# Design review: an antibody Fv against ribosomal protein bS6

The target is small ribosomal subunit protein bS6.

Target sequence: MAKYEILYIIRPNIEEEAKNALVARFDSILTDNGATVVESKDWEKRRLAYEIQDFREGLYHVVNVEANDATALNEFDRLSKINGDILRHMIVKLDA

Starting Fv, numbered sequentially along each chain: VH: EVQLVESGGGLVQPGGSLRLSCAASGFTISDAIMHWVRQAPGKGLEWVAATGASSGSTTYADSVKGRFTISADTSKNTAYLQMNSLRAEDTAVYYCARTDYVFFIYEDYWGQGTLVTVSS VL: DIQMTQSPSSLSASVGDRVTITCRASQSIYIFLAWYQQKPGKAPKLLIYSVTFLDSGVPSRFSGSRSGTDFTLTISSLQPEDFATYYCQQYYSGLTFGQGTKVEIK

In silico complex, binder last:
Amino acid sequence: MAKYEILYIIRPNIEEEAKNALVARFDSILTDNGATVVESKDWEKRRLAYEIQDFREGLYHVVNVEANDATALNEFDRLSKINGDILRHMIVKLDA
Amino acid sequence: EVQLVESGGGLVQPGGSLRLSCAASGFTISDAIMHWVRQAPGKGLEWVAATGASSGSTTYADSVKGRFTISADTSKNTAYLQMNSLRAEDTAVYYCARTDYVFFIYEDYWGQGTLVTVSS
Amino acid sequence: DIQMTQSPSSLSASVGDRVTITCRASQSIYIFLAWYQQKPGKAPKLLIYSVTFLDSGVPSRFSGSRSGTDFTLTISSLQPEDFATYYCQQYYSGLTFGQGTKVEIK
């Protein structure tokens, strides 16, 4: 069982209901492809971002995932790349 | 090609002032966050200051607050560090560095540095 | 306010050795960690951003990993050009460098 942390950034002017549906859909992509979502949460920006107002705006979301193989992560990666509301995503494999 | 060229370093007495310049080419600084990072002789890296060149927002390390001022002139594509009330512990090579205007703030390009020596 | 405790402060190694360098953050910084290489008389060079992603042109013998607040830079087979000082940096809140690890020839 491998552990992953996913960070993805959603465009800032998305409506709240649409943002919630997007997050739920991308959590389901992971679970439908054999992964366990351990935690899925919004991330608050940190002090540097507030002090230097040039930090690129967006809604940051963090997902902690456990999986036996890369199937779910590869599907998440593929669908994130073609989604117009996801500005950037990063998938980081963690040590146990 | 991204280039950052620092200038303005030199020998100065304690209590004195210097102004460092960082001329940028290969990108527009209004699209970036500009940094100064210093390294005392034989020591590690210490972040000093950053500015969003478009917004004019600034932030400073506690060790230099009130004495140093970072700024940018987008028309000259140049960042500056005004250093006042200099102390011996400010002796260092001062590097200019940038963060591309993206979601994460790490320094992807660095200049070669300019030496500031503060001694009597 | 986030402290990065880097270890060891120096190490000696031979060409071909596997080298590991660690940084511990004083609090969670998620994936907001970079590694830099600095050779004597030169500016630092970005190696790795966001824990695991190699900057353009960085050889694949370099890798990064994370376990909680512990971060590791690994050089799988040390080459002559890898003798340098390595710094970690957090960019979660403020910008803080570790104190550096000097990798020296044995």

All structures and effects on binding here are a model's estimates, not measurements.

## 1. Light-chain Tyr92→Ala

Light-chain Tyr92→Ala has a favorable predicted effect on complex formation. In CDR-L3, the tyrosine packs against and hydrogen-bonds to target Trp43, whereas alanine only grazes Trp43 and Arg46. Meanwhile, light-chain Tyr30 gains contact with target Glu5 and a hydrogen bond to Lys41, which may outweigh the loss. This variant becomes the reference, the design on which further mutations are made.

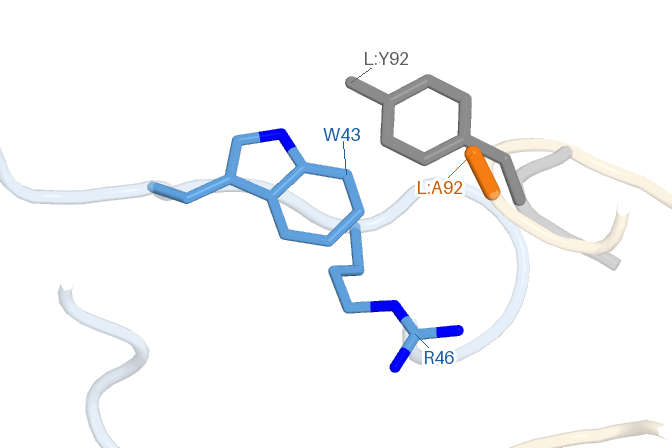
Light-chain Tyr92→Ala beside target Trp43 and Arg46, with the old side chain gray, the new one orange and the target blue. These views use one predicted model apiece and draw its polar contacts as dashes; only those that persist from model to model count as bonds in the text.

## 2. Heavy-chain Ile105→Glu

Given heavy-chain Ile105→Glu, the model expects diminished binding. This CDR-H3 isoleucine rests on target Leu48 and Phe55. Glutamate forms a salt bridge with Arg47 and hydrogen bonds to the Leu48 and Ala49 backbone, but leaves Phe55, while light-chain Phe53 loses target Val92. The polar gains apparently do not repay the lost hydrophobic packing, and the reference stands.

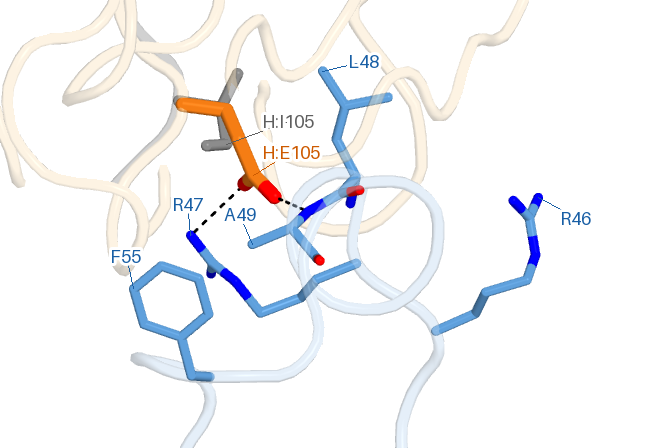
Heavy-chain Ile105→Glu with target Arg47, Leu48, Ala49 and Phe55.

## 3. Heavy-chain Phe103→Pro

Introduce heavy-chain Phe103→Pro and predicted binding declines sharply. The CDR-H3 phenylalanine lies against target Ile9, Arg56, Tyr60 and Leu87, and its backbone hydrogen-bonds to Arg46. With proline, the model cannot place the antibody reliably. Losing the aromatic ring and constraining the loop could both contribute. Phe103 stays.

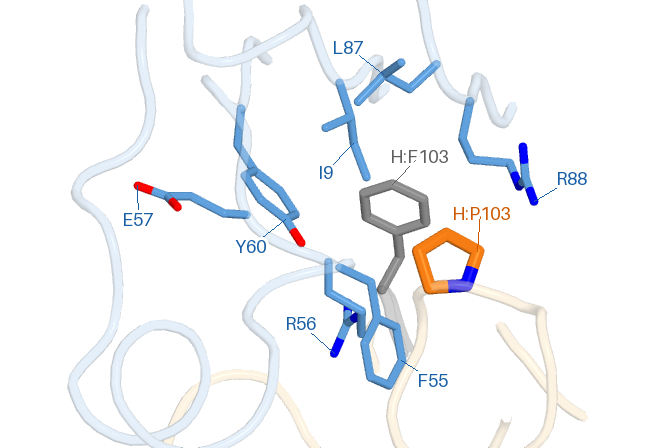
Heavy-chain Phe103→Pro among target Ile9, Arg56, Tyr60 and Leu87.

## 4. Heavy-chain Val102→Tyr + light-chain Thr52→Val + light-chain Ala92→Leu

If the binder acquires heavy-chain Val102→Tyr + light-chain Thr52→Val + light-chain Ala92→Leu, the complex is predicted to be far less stable. In the reference, Val102 meets target Phe55 and Arg56, Thr52 brushes Val92 and Lys93, and Ala92 skims Trp43 and Arg46. The variant has no dependable binding mode. Crowding is plausible, but no single mutation can be blamed, and none is kept.

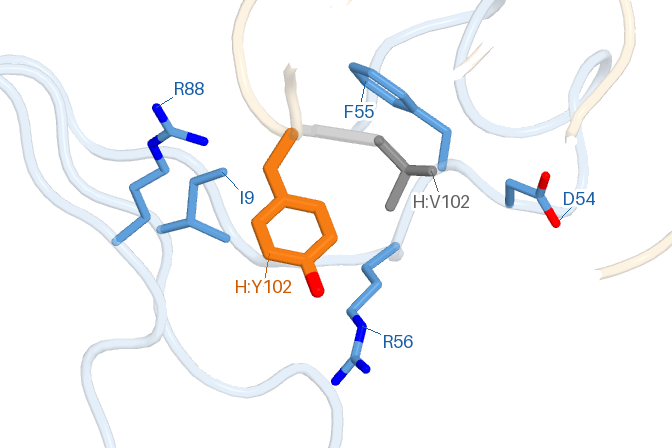
Heavy-chain Val102→Tyr near target Phe55 and Arg56.

## 5. Heavy-chain Ile33→Phe

For heavy-chain Ile33→Phe, the computed consequence is a large loss in binding. Ile33, in CDR-H1, makes an aliphatic contact with target Ile52. Phenylalanine is also hydrophobic, yet leaves the docking uncertain, suggesting that shape matters here too. The reference is unchanged.

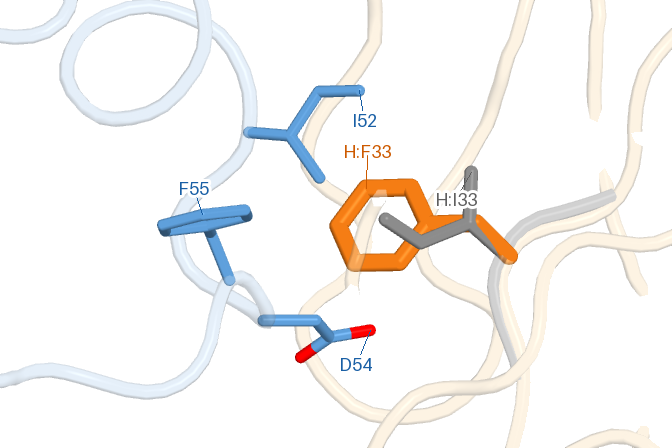
Heavy-chain Ile33→Phe, overlaid on the reference pose, with target Ile52, Asp54 and Phe55.

## 6. Heavy-chain Ser57→His

With heavy-chain Ser57→His, the model expects weaker binding. The CDR-H2 serine sits against target Ile52 and Gln53 and hydrogen-bonds to the Gln53 backbone. Histidine only brushes Asp54, and the antibody shifts. Light-chain Phe32 gains target Tyr60, but heavy-chain Ser55 loses its hydrogen bond to Asp54, and heavy-chain Ile105 leaves Leu48 and Phe55. The ring probably needs more room than this loop offers, and it is dropped.

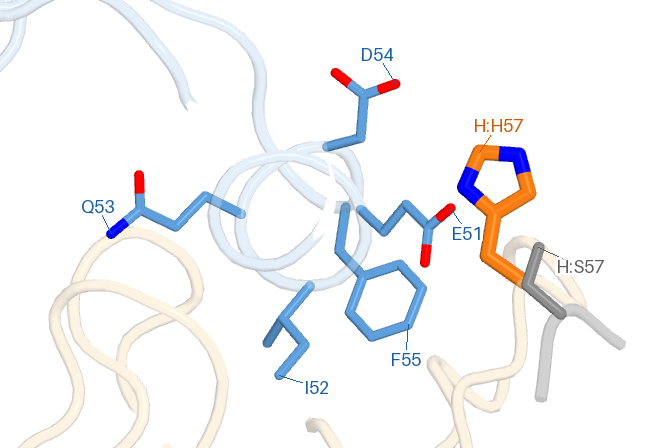
Heavy-chain Ser57→His beside target Ile52, Gln53 and Asp54.

## 7. Light-chain Ile31→Asp

Make light-chain Ile31→Asp and the result is a steep fall in predicted binding. In CDR-L1, Ile31 covers target Leu7, Met90, Val92 and Glu5 on the β-sheet. Aspartate yields no trustworthy complex, plausibly because it puts a negative charge on a hydrophobic patch beside an acid. Ile31 stays.

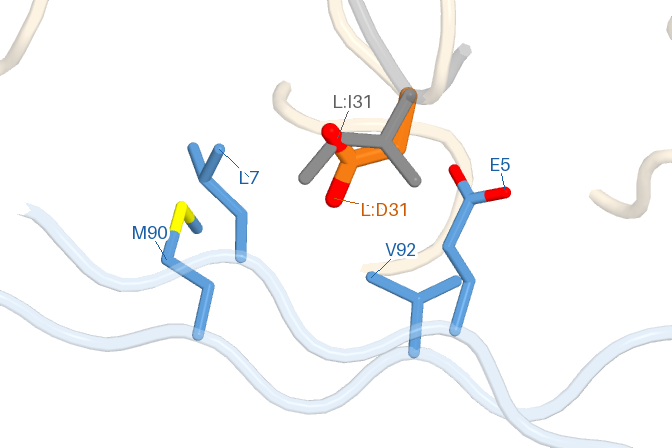
Light-chain Ile31→Asp, overlaid on the reference pose, with target Glu5, Leu7, Met90 and Val92.

## 8. Light-chain Phe53→Arg

Assuming light-chain Phe53→Arg, the modelled complex is much less stable. The CDR-L2 phenylalanine lies on target Met90 and Val92, while the arginine variant cannot be docked with confidence. A flexible, charged side chain is probably a poor substitute for a ring on this nonpolar surface. The reference stands.

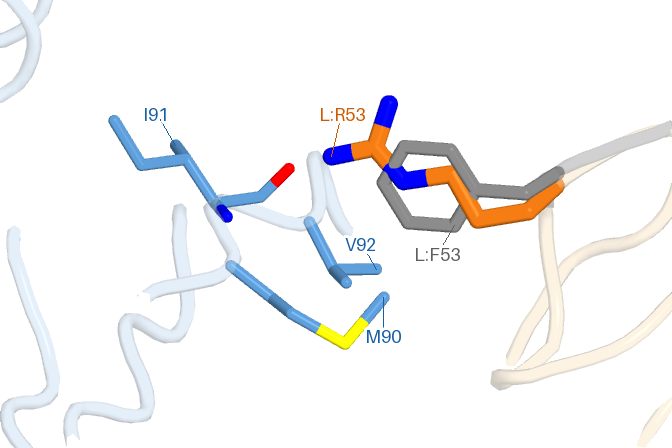
Light-chain Phe53→Arg, overlaid on the reference pose, with target Met90, Ile91 and Val92.

## 9. Light-chain Tyr30→Lys

Light-chain Tyr30→Lys brings a predicted loss in complex formation. This CDR-L1 tyrosine contacts target Glu5, Lys41, Trp43 and Val62, with a hydrogen bond to Lys41. Lysine keeps only Glu5 and Trp43 and forms no salt bridge, so it seems to surrender contacts without putting its charge to use. Light-chain Phe32 gains target Tyr60, but the variant is not kept.

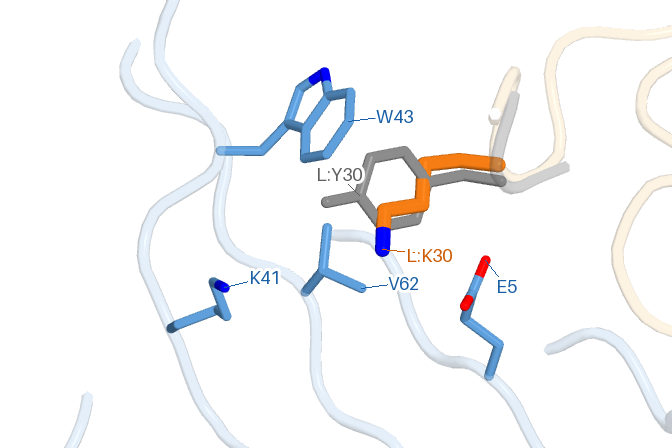
Light-chain Tyr30→Lys with target Glu5, Lys41, Trp43 and Val62.

## 10. Light-chain Ser50→His

Given light-chain Ser50→His, expected binding is greatly diminished. The small CDR-L2 serine tucks against target Met90. With histidine the model finds no convincing arrangement, perhaps because the ring crowds a methionine already surrounded by light-chain residues. Ser50 stays.

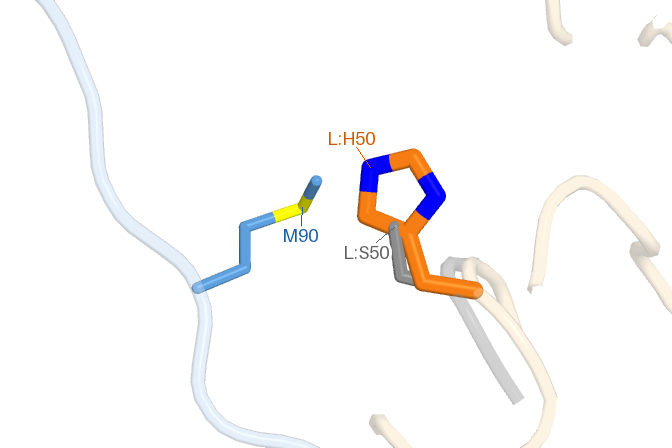
Light-chain Ser50→His next to target Met90.

## 11. Light-chain Tyr30→Arg

Introduce light-chain Tyr30→Arg and predicted binding improves. Arginine gives up the tyrosine's hydrogen bond to target Lys41, but keeps Trp43 and forms salt bridges with Glu5 and Glu39, despite the like charge of Lys41 nearby. Since lysine fares worse here, the benefit probably comes from the reach and shape of the guanidinium group rather than charge alone. This variant becomes the reference.

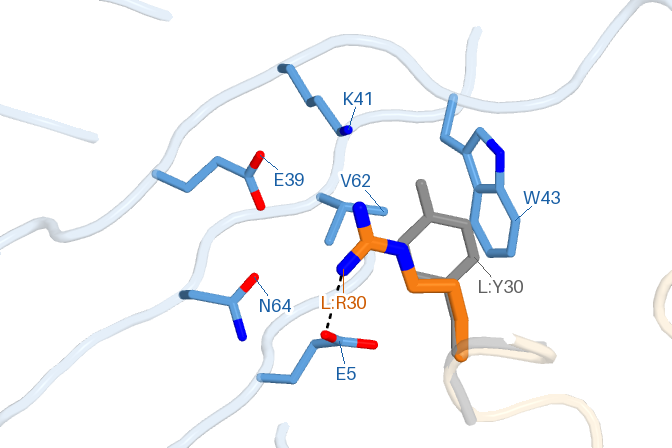
Light-chain Tyr30→Arg with target Glu5, Glu39, Lys41 and Trp43.

## 12. Heavy-chain Gly52→Asp

Once the binder carries heavy-chain Gly52→Asp, the complex is predicted to be less stable. The CDR-H2 glycine lies just within reach of target Asp54. Aspartate contacts Phe55 and pairs with Arg56, but the backbone of heavy-chain Ala53 and Ser54 loses its hydrogen bonds to target Asp54, and heavy-chain Ile33 leaves target Ile52. The salt bridge apparently costs the loop its fit, so Gly52 stays.

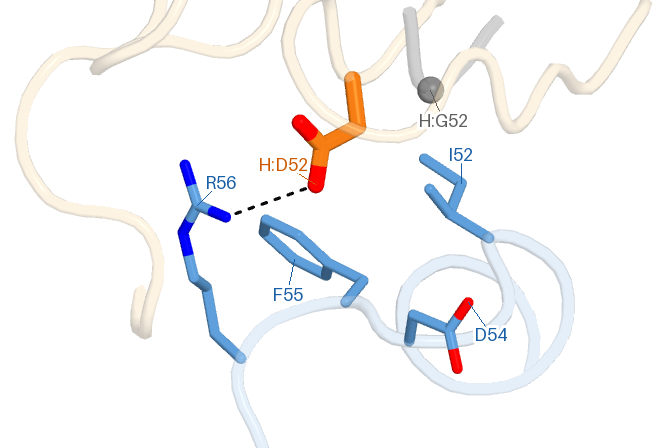
Heavy-chain Gly52→Asp near target Asp54, Phe55 and Arg56.

## 13. Heavy-chain Ile33→Tyr

The computed effect of heavy-chain Ile33→Tyr on complex formation is a loss. Tyrosine retains isoleucine's contact with target Ile52 and adds Asp54. However, the backbone hydrogen bonds from heavy-chain Ala53 and Ser54 to Asp54 disappear, as does heavy-chain Thr59's contact with Ile52. As with phenylalanine, a ring seems awkward in this pose. The reference is unchanged.

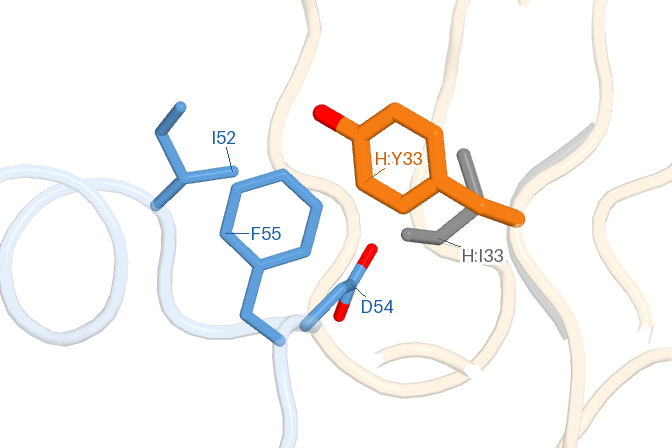
Heavy-chain Ile33→Tyr with target Ile52, Asp54 and Phe55.

## 14. Light-chain Tyr91→Ile

With light-chain Tyr91→Ile, the model expects far weaker binding. Neither residue makes consistent contact with the target from this CDR-L3 position, and the only interaction lost is heavy-chain Ser54's backbone hydrogen bond to target Asp54. The contacts do not explain so large an effect, though the tyrosine may support neighboring loops. Tyr91 stays.

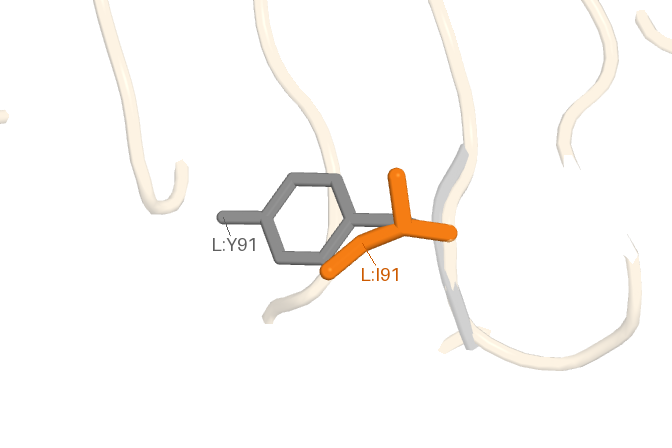
Light-chain Tyr91→Ile, with no target residue close enough to draw.

## 15. Heavy-chain Ile33→Tyr + Tyr101→Asp + Ile105→Glu

Combine heavy-chain Ile33→Tyr + Tyr101→Asp + Ile105→Glu and predicted binding stays about the same. The antibody shifts: position 33 moves from target Ile52 to Ala49, position 101 trades packing on Arg56 for a salt bridge with Arg88, and position 105 leaves Phe55 without a steady replacement. Heavy-chain Val102 and Phe103 gain target Leu48, with Val102 also reaching Tyr50, while CDR-H2 loses its backbone hydrogen bonds to Asp54.

Tyr33 and Glu105 are each unfavorable alone, so Asp101 or the new pose may compensate. The reference stands.

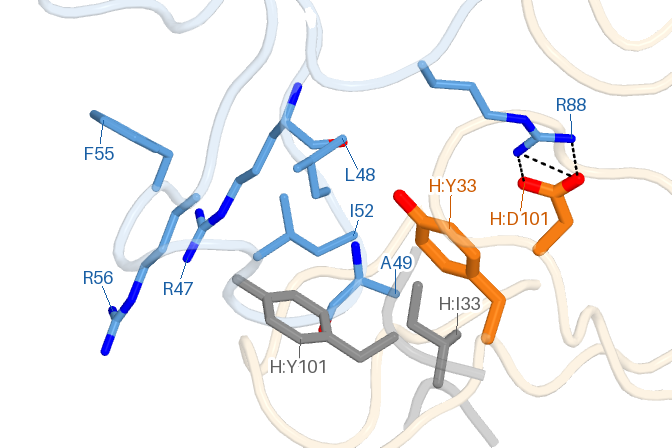
Heavy-chain Ile33→Tyr + Tyr101→Asp with target Ala49, Ile52, Arg56 and Arg88.

## 16. Heavy-chain Ser57→Gly + heavy-chain Tyr101→Asp + light-chain Phe53→Tyr

Assuming heavy-chain Ser57→Gly + heavy-chain Tyr101→Asp + light-chain Phe53→Tyr, the modelled complex is more stable. Gly57 gives up serine's hydrogen bond to the target Gln53 backbone and only grazes Glu51 and Ile52. Asp101 again exchanges Arg56 for a salt bridge with Arg88. Tyr53 keeps a ring on Met90 and adds packing and a hydrogen bond at the backbone of Ile91.

Elsewhere, heavy-chain Ile33 gains target Phe55, heavy-chain Ser55 bonds to the Ile52 backbone, and light-chain Ser50 leaves Met90. The new polar links plausibly help, but no mutation can be credited individually. All three are kept.

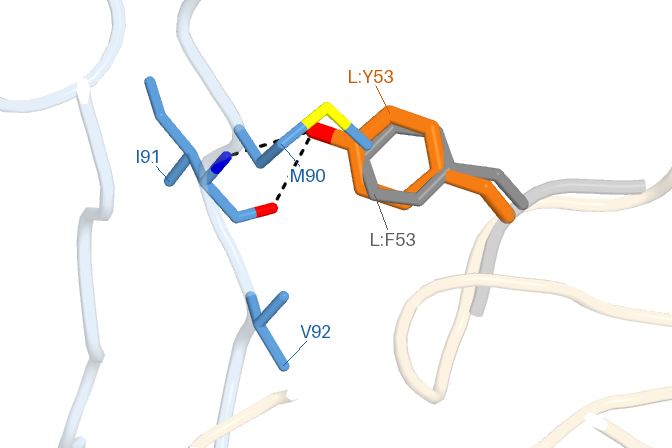
Light-chain Phe53→Tyr with target Met90, Ile91 and Val92.

## What this target wants

The best design combines heavy-chain Ser57→Gly + Tyr101→Asp with light-chain Tyr30→Arg + Phe53→Tyr + Tyr92→Ala. It is predicted to bind far better than the starting Fv, with a confidently modelled interface.

Final sequence: VH: EVQLVESGGGLVQPGGSLRLSCAASGFTISDAIMHWVRQAPGKGLEWVAATGASSGGTTYADSVKGRFTISADTSKNTAYLQMNSLRAEDTAVYYCARTDDVFFIYEDYWGQGTLVTVSS VL: DIQMTQSPSSLSASVGDRVTITCRASQSIRIFLAWYQQKPGKAPKLLIYSVTYLDSGVPSRFSGSRSGTDFTLTISSLQPEDFATYYCQQYASGLTFGQGTKVEIK

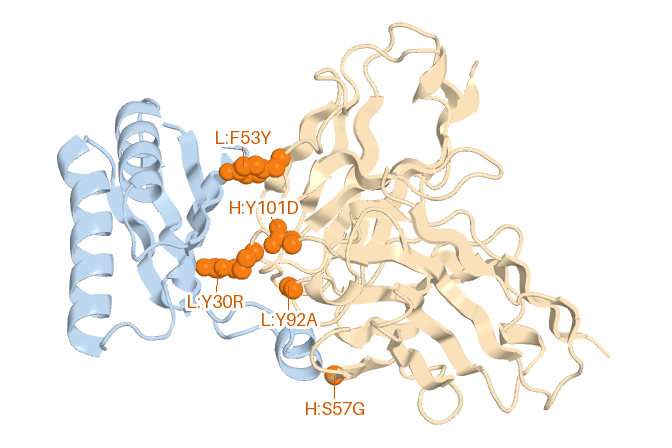
The final complex, with the target pale blue, the binder pale orange and side chains that differ from the start as orange spheres.

The predictions favor hydrophobic cover over the target's sheet at Leu7, Ile9, Leu87, Met90 and Val92. Heavy-chain Phe103 and Phe104 supply it, along with light-chain Ile31, Phe32 and an aromatic residue at 53. Target Leu48, Ile52 and Phe55 suit the aliphatic heavy-chain Ile33 and Ile105. Small CDR-H2 residues, notably at 52 and 57, appear to preserve the hydrogen bonds to target Asp54.

Charge is favored where it finds a partner without disturbing this fit: light-chain Arg30 at target Glu5 and Glu39 and, less certainly, heavy-chain Asp101 at Arg88. Light-chain Arg66, never varied, also pairs with Glu5 and bonds to the Asp95 backbone.

The predictions argue against charges on the hydrophobic patches, proline at heavy-chain 103, and rings introduced alone at heavy-chain 33 or 57 or light-chain 50. In the light chain, they favor alanine over tyrosine at 92, but keeping Tyr91 even though it has no steady contact with the target.